# Mutating a minibinder against an OsmC family protein

The target was an OsmC family protein: MTGSTPQTVSTNHTDSMDVHHLEVVHVERDAYTVNVRGHRLQVDQPVEAGGTDTAPTPTELFAASLATCVAFYAGRYLHRHNLPRAGLRVRTEFTMATDRPARVASLRLLIVPPPELPEQRRAALLAVASRCTVHNTLHEPPEIDIELEP

The starting minibinder was: SNYTMEERVQMLQRQVAASKARGGGPSAEERRLVRIVQAYLKKHYHFTDAELAKLDPEQLADVAETLLANQ

Every structure and every effect on binding described here was predicted by computation, not measured.

## 1. T66→Q

The first mutation, T66→Q in helix 4 of the binder, was expected to enhance affinity. The threonine had rested against target residues R80 and V128. Glutamine kept both, reached R76 and Y77 as well, and hydrogen-bonded to R80 and the backbone of Y73. Nearby, binder D62 gave up its hydrogen bond to target Y77 and moved its salt bridge from R121 to R80.

The site apparently had room for a longer side chain, with an amide tip able to reach polar groups that threonine could not. This mutant became the parent, the design on which further mutations were made.

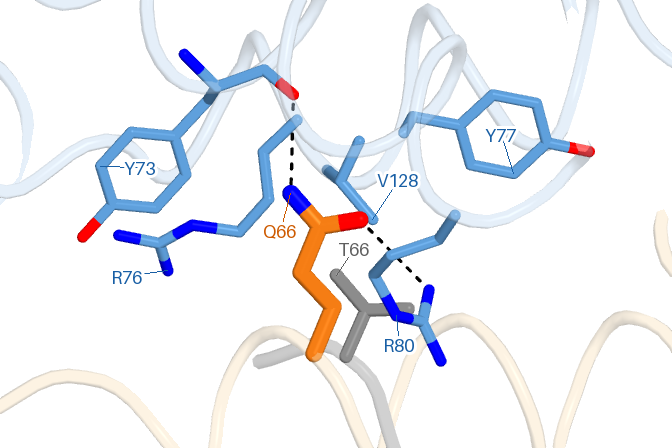
T66→Q, with the old side chain in gray, the new one in orange, and target residues Y73, R76, Y77, R80 and V128 in blue. Here and below, any dashes link polar atoms that lie close in one sampled model; the text follows the consensus of the predictions, so the two can differ.

## 2. Q59→H + N70→M

With Q59→H + N70→M, both in helix 4, the binder was predicted to bind more tightly than the parent. Histidine preserved the glutamine's hydrogen bond to the backbone of target Q120 and its contact with A124, and also leaned on Q120. Methionine exchanged the asparagine's hydrogen bond to target Y73 for packing against F72, Y73 and R76. Binder D62 regained its salt bridge to target R121 and lost a hydrogen bond to H81.

A flexible, nonpolar methionine suits aromatic rings and the aliphatic stem of an arginine, while histidine offers a flat face that can still hydrogen-bond. Either could have supplied the gain, and both were carried forward in the new parent.

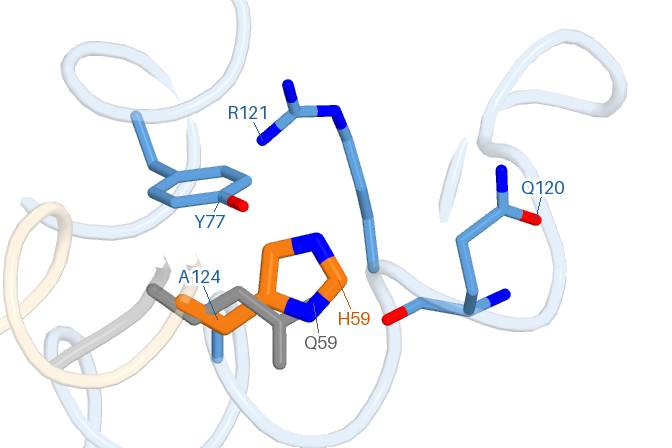
Q59→H beside target residues Y77, Q120, R121 and A124.

## 3. F47→V

F47→V, in the binder loop between helices 2 and 3, was predicted to be very harmful. The phenylalanine ring had lain across target A127 and R131, whereas valine reached only R131. Binder H59 also lost its hold on target A124 and the Q120 backbone, although binder K54 picked up a contact with target A123. Hydrophobic character alone seemed insufficient here, and the size of the ring probably helped seat the binder. The parent kept F47.

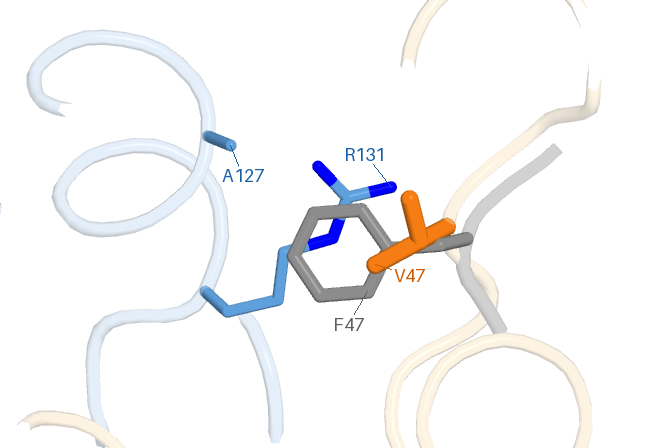
F47→V with target residues A127 and R131.

## 4. Y45→N + F47→Q

The double mutant Y45→N + F47→Q badly underperformed in silico. In the parent, Y45 at the end of helix 2 had held target R131 through packing and a backbone hydrogen bond, with F47 covering A127 and R131. The mutant could not be placed reliably on the target, so its contacts were unknown.

Replacing both rings with amides plausibly removed the nonpolar surface around that arginine. Since changing F47 alone had already been costly, the part played by Y45→N remained open. Neither mutation was kept.

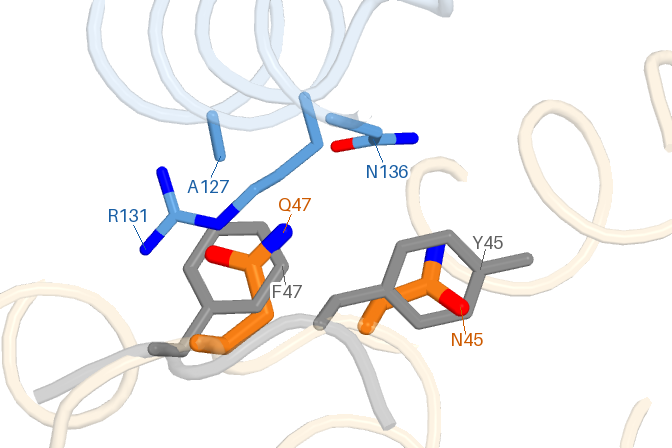
Y45→N + F47→Q, shown with target residues A127, R131 and N136.

## 5. H59→T

Back in helix 4, H59→T was expected to reduce affinity. Threonine still touched target A124 but neither packed against Q120 nor bonded to its backbone, and binder L55 slipped off A124. New hydrogen bonds from binder D62 to target Y77 and H81 did not compensate. Glutamine and histidine had both reached the Q120 backbone, so threonine was probably too short. H59 stayed.

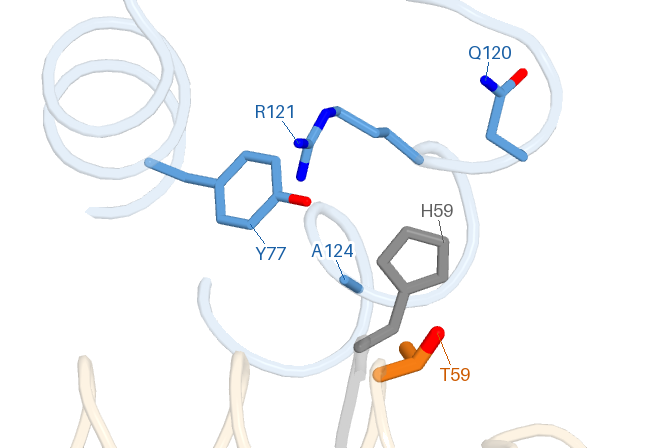
H59→T near target residues Y77, Q120, R121 and A124.

## 6. E65→Q

E65→Q, which removed a charge from helix 4, was predicted to be harmless but no better than the parent. The salt bridge to target R80 became a hydrogen bond, and binder D62 gained hydrogen bonds to target Y77 and H81. A neutral polar partner seemed adequate for R80, perhaps helped by that adjustment at D62. The parent was retained.

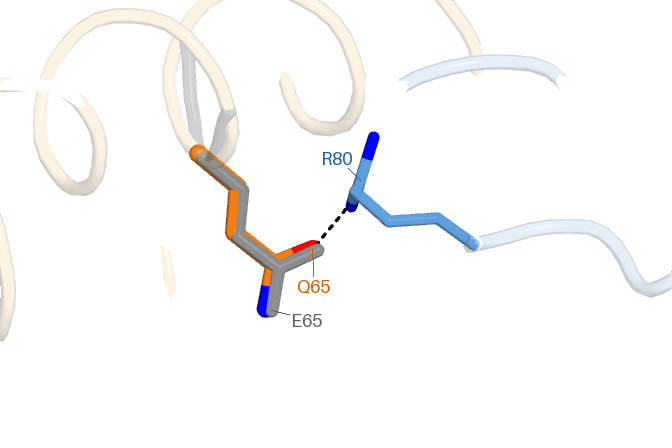
E65→Q and target residue R80.

## 7. L68→I

The L68→I mutant outperformed the parent in silico. Neither side chain at this helix 4 position made a lasting contact with the target, so the contacts did not explain the gain. The β-branched isoleucine may have altered how the helix sat against the rest of the binder, but that was conjecture. The mutant became the parent, adding I68 to H59, Q66 and M70.

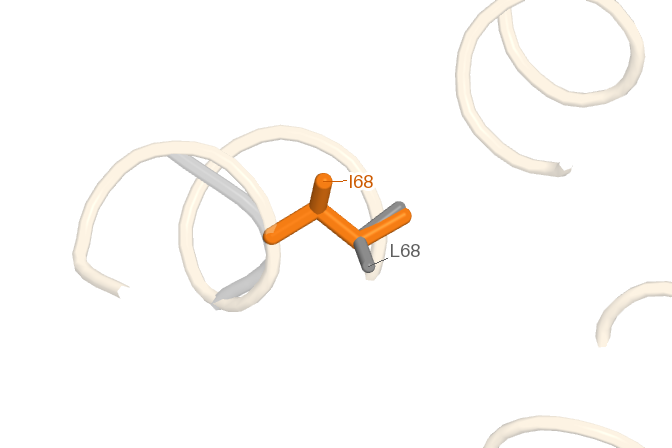
L68→I, with no target residue near enough to draw.

## 8. Y45→W

Y45→W, at the end of helix 2, left predicted affinity about where it was. Tryptophan lay against target R131 and made the backbone hydrogen bond, just as tyrosine had. A main-chain bond needs no particular side chain, and either ring can lie along an arginine, so the larger indole apparently had nothing to add. It was not adopted.

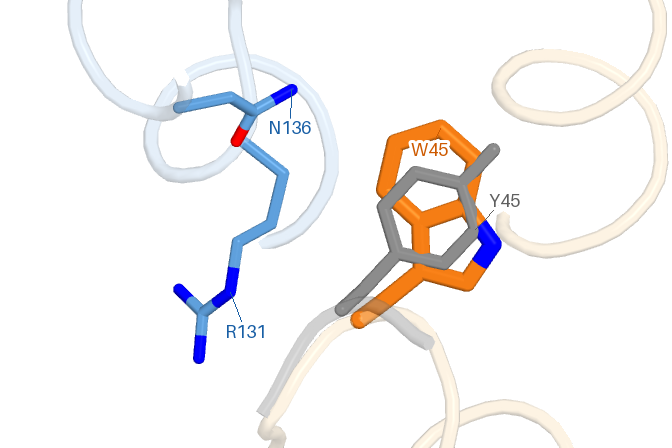
Y45→W with target residues R131 and N136.

## 9. E51→D

The helix 3 mutant E51→D was predicted to bind far more weakly. Yet aspartate kept the salt bridge to target R131. The other differences were at binder D62, which stopped packing against target H81, settled against Y77 and hydrogen-bonded to both.

These contacts did not readily account for so large a loss. One possibility was that an acid shorter by a methylene could hold R131 only by straining the arrangement around it. The parent kept its glutamate.

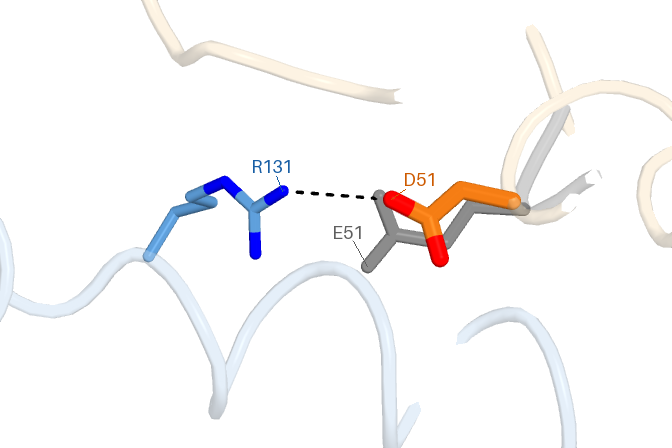
E51→D beside target residue R131.

## 10. Y45→W + E65→D

Together, Y45→W + E65→D roughly matched the parent in silico. The tryptophan in helix 2 again reproduced the tyrosine's contacts with target R131, and the aspartate in helix 4 maintained the salt bridge to R80. Shortening an acid thus seemed easier to accommodate at binder position 65 than at 51, perhaps because target R80 was freer to adjust. Neither mutation was carried forward.

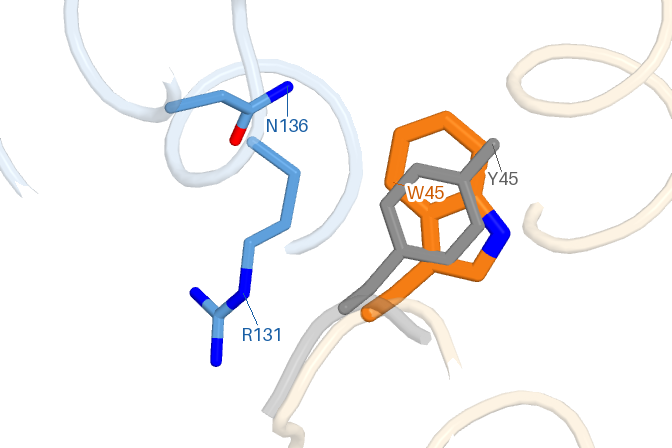
The Y45→W mutation of this pair, with target residues R131 and N136.

## 11. E65→M

E65→M in helix 4 was predicted to be harmful. The salt bridge to target R80 disappeared, and methionine only grazed the arginine. Glutamate, aspartate and glutamine had all offered an oxygen to the guanidinium group, which suggested that this position needed a good hydrogen-bond acceptor, charged or not. E65 remained in the parent.

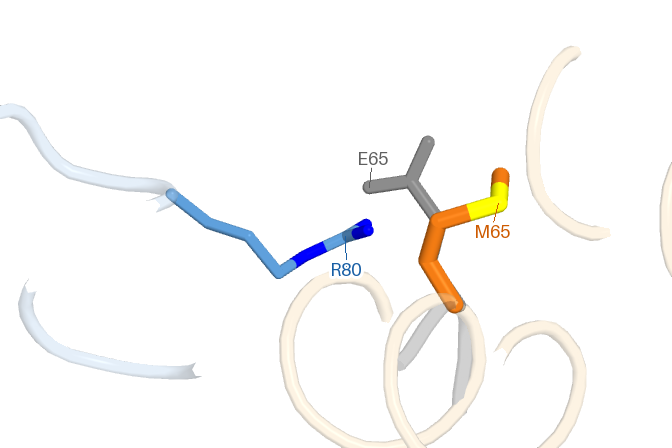
E65→M next to target residue R80.

## 12. E6→P

In helix 1, E6→P had no appreciable effect on predicted binding. Neither residue engaged the target in a sustained way. Proline usually disrupts a helix but is often tolerated in the first turn, which may have applied this close to the binder's N terminus. The parent was unchanged.

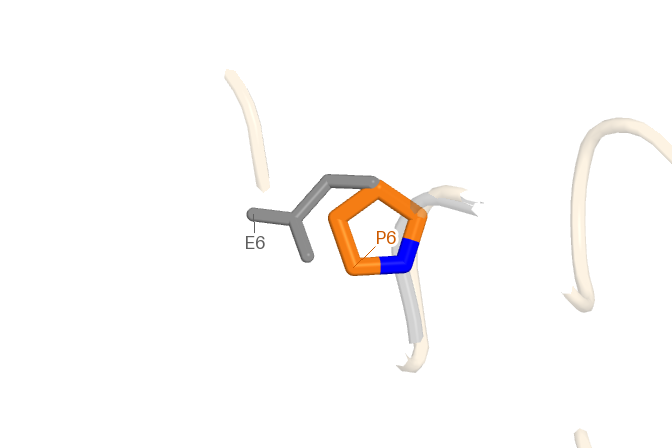
E6→P, with no target residue close enough to show.

## 13. R31→K

R31→K in helix 2 was expected to leave affinity much the same. Arginine had made no persistent contact with the target, and lysine made none either. Keeping a long, positively charged side chain outside the interface presumably disturbed little. The mutation was set aside.

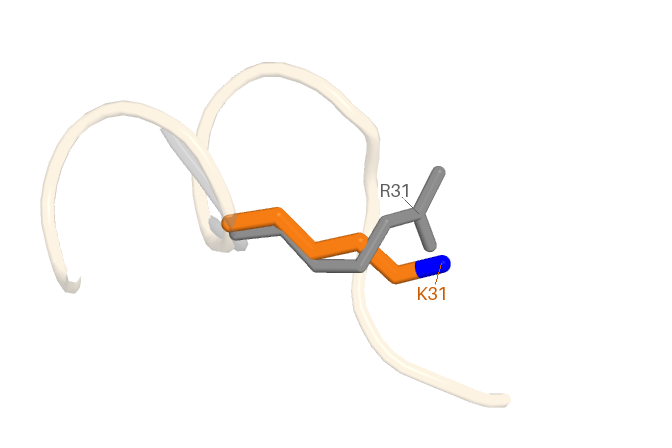
R31→K, with no target residue within drawing distance.

## 14. R31→K + Y45→W

Combining R31→K + Y45→W in helix 2 gave a mutant on a par with the parent in silico. Binder position 31 still had no stable target partner, and W45 kept the packing and backbone hydrogen bond at target R131. Each mutation had been neutral alone, and pairing them revealed no cooperation. The parent stood.

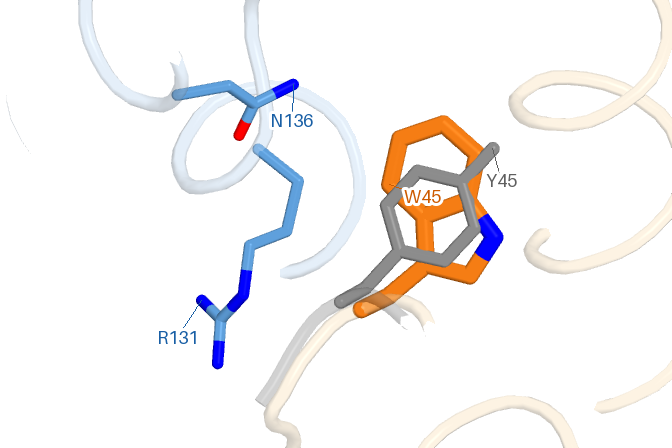
Y45→W in this double mutant, alongside target residues R131 and N136.

## 15. Q10→R

The helix 1 mutant Q10→R was predicted to bind about as tightly as the parent. Neither glutamine nor arginine touched the target consistently, so the added positive charge apparently found nothing to pair with or repel across the interface. Q10 was retained.

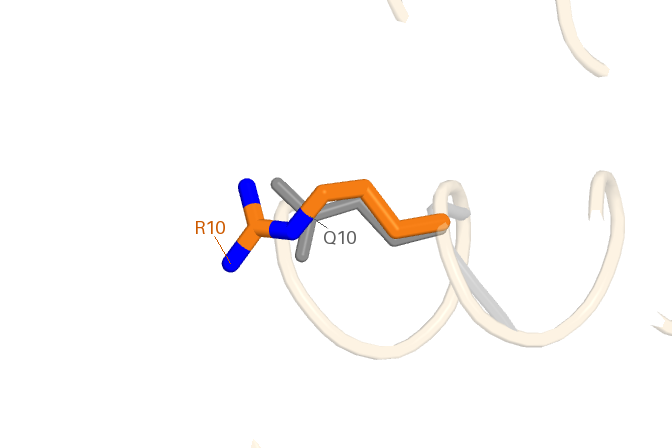
Q10→R, too far from the target for any of its residues to be drawn.

## 16. H59→D + M70→D

H59→D + M70→D, both in helix 4, was expected to reduce affinity sharply. The parent's histidine had contacted target Q120, R121 and A124 and bonded to the Q120 backbone, but D59 kept only A124. D70 touched and hydrogen-bonded to target Y73 and formed a salt bridge with R76, but lost the methionine's contact with F72. Binder D62 switched its salt bridge from target R121 to R80 and traded packing on H81 for a hydrogen bond, while binder Q66 lost a hydrogen bond to the target's Y77 backbone.

The new polar contacts probably could not repay the lost packing and the cost of stripping water from the carboxylates. The effects of the two mutations could not be separated, and both were discarded.

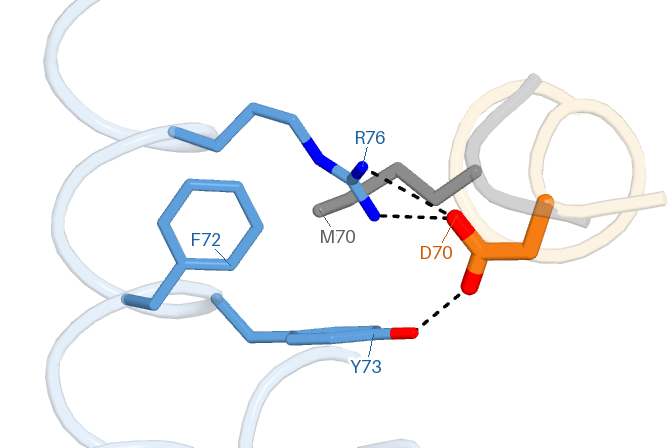
M70→D with target residues F72, Y73 and R76.

## The resulting design and what the predictions favored

The best design was mutant 7, which carried Q59→H + T66→Q + L68→I + N70→M. It was predicted to bind far more tightly than the starting minibinder, and its interface was modelled with confidence.

Its sequence was: SNYTMEERVQMLQRQVAASKARGGGPSAEERRLVRIVQAYLKKHYHFTDAELAKLDPEHLADVAEQLIAMQ

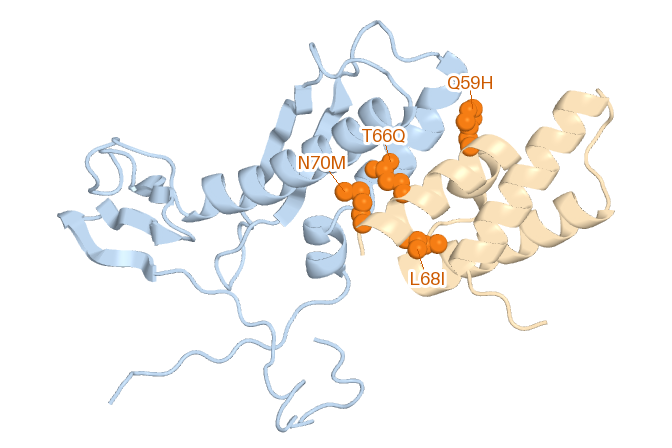
The final complex, with the target in pale blue, the binder in pale orange, and the side chains that differ from the start as orange spheres.

The predictions favored a binder that surrounded target R131 with an aromatic ring at position 45 (tyrosine or tryptophan), phenylalanine at 47 and a full-length glutamate at 51. Binder H46 added hydrogen bonds to target R131 and E140, while binder L55, V63 and L67 covered the target's nonpolar A123, A124, A127 and V128. Those binder positions were never varied, so their preferences remained untested.

Along helix 4, the favored side chains were long enough to combine packing with suitable chemistry: glutamine at 66 to reach the backbone of target Y73 and Y77, and, as a pair, histidine at 59 against target Q120 and methionine at 70 against F72 and Y73. Position 65 did best with an acid or amide facing target R80, and isoleucine was preferred at 68 for no visible reason. Mutations at binder positions 6, 10 and 31 made little difference.

The predictions argued against a small side chain at 47, amides in place of both rings at 45 and 47, a shorter acid at 51, threonine at 59, a nonpolar residue at 65, and paired aspartates at 59 and 70.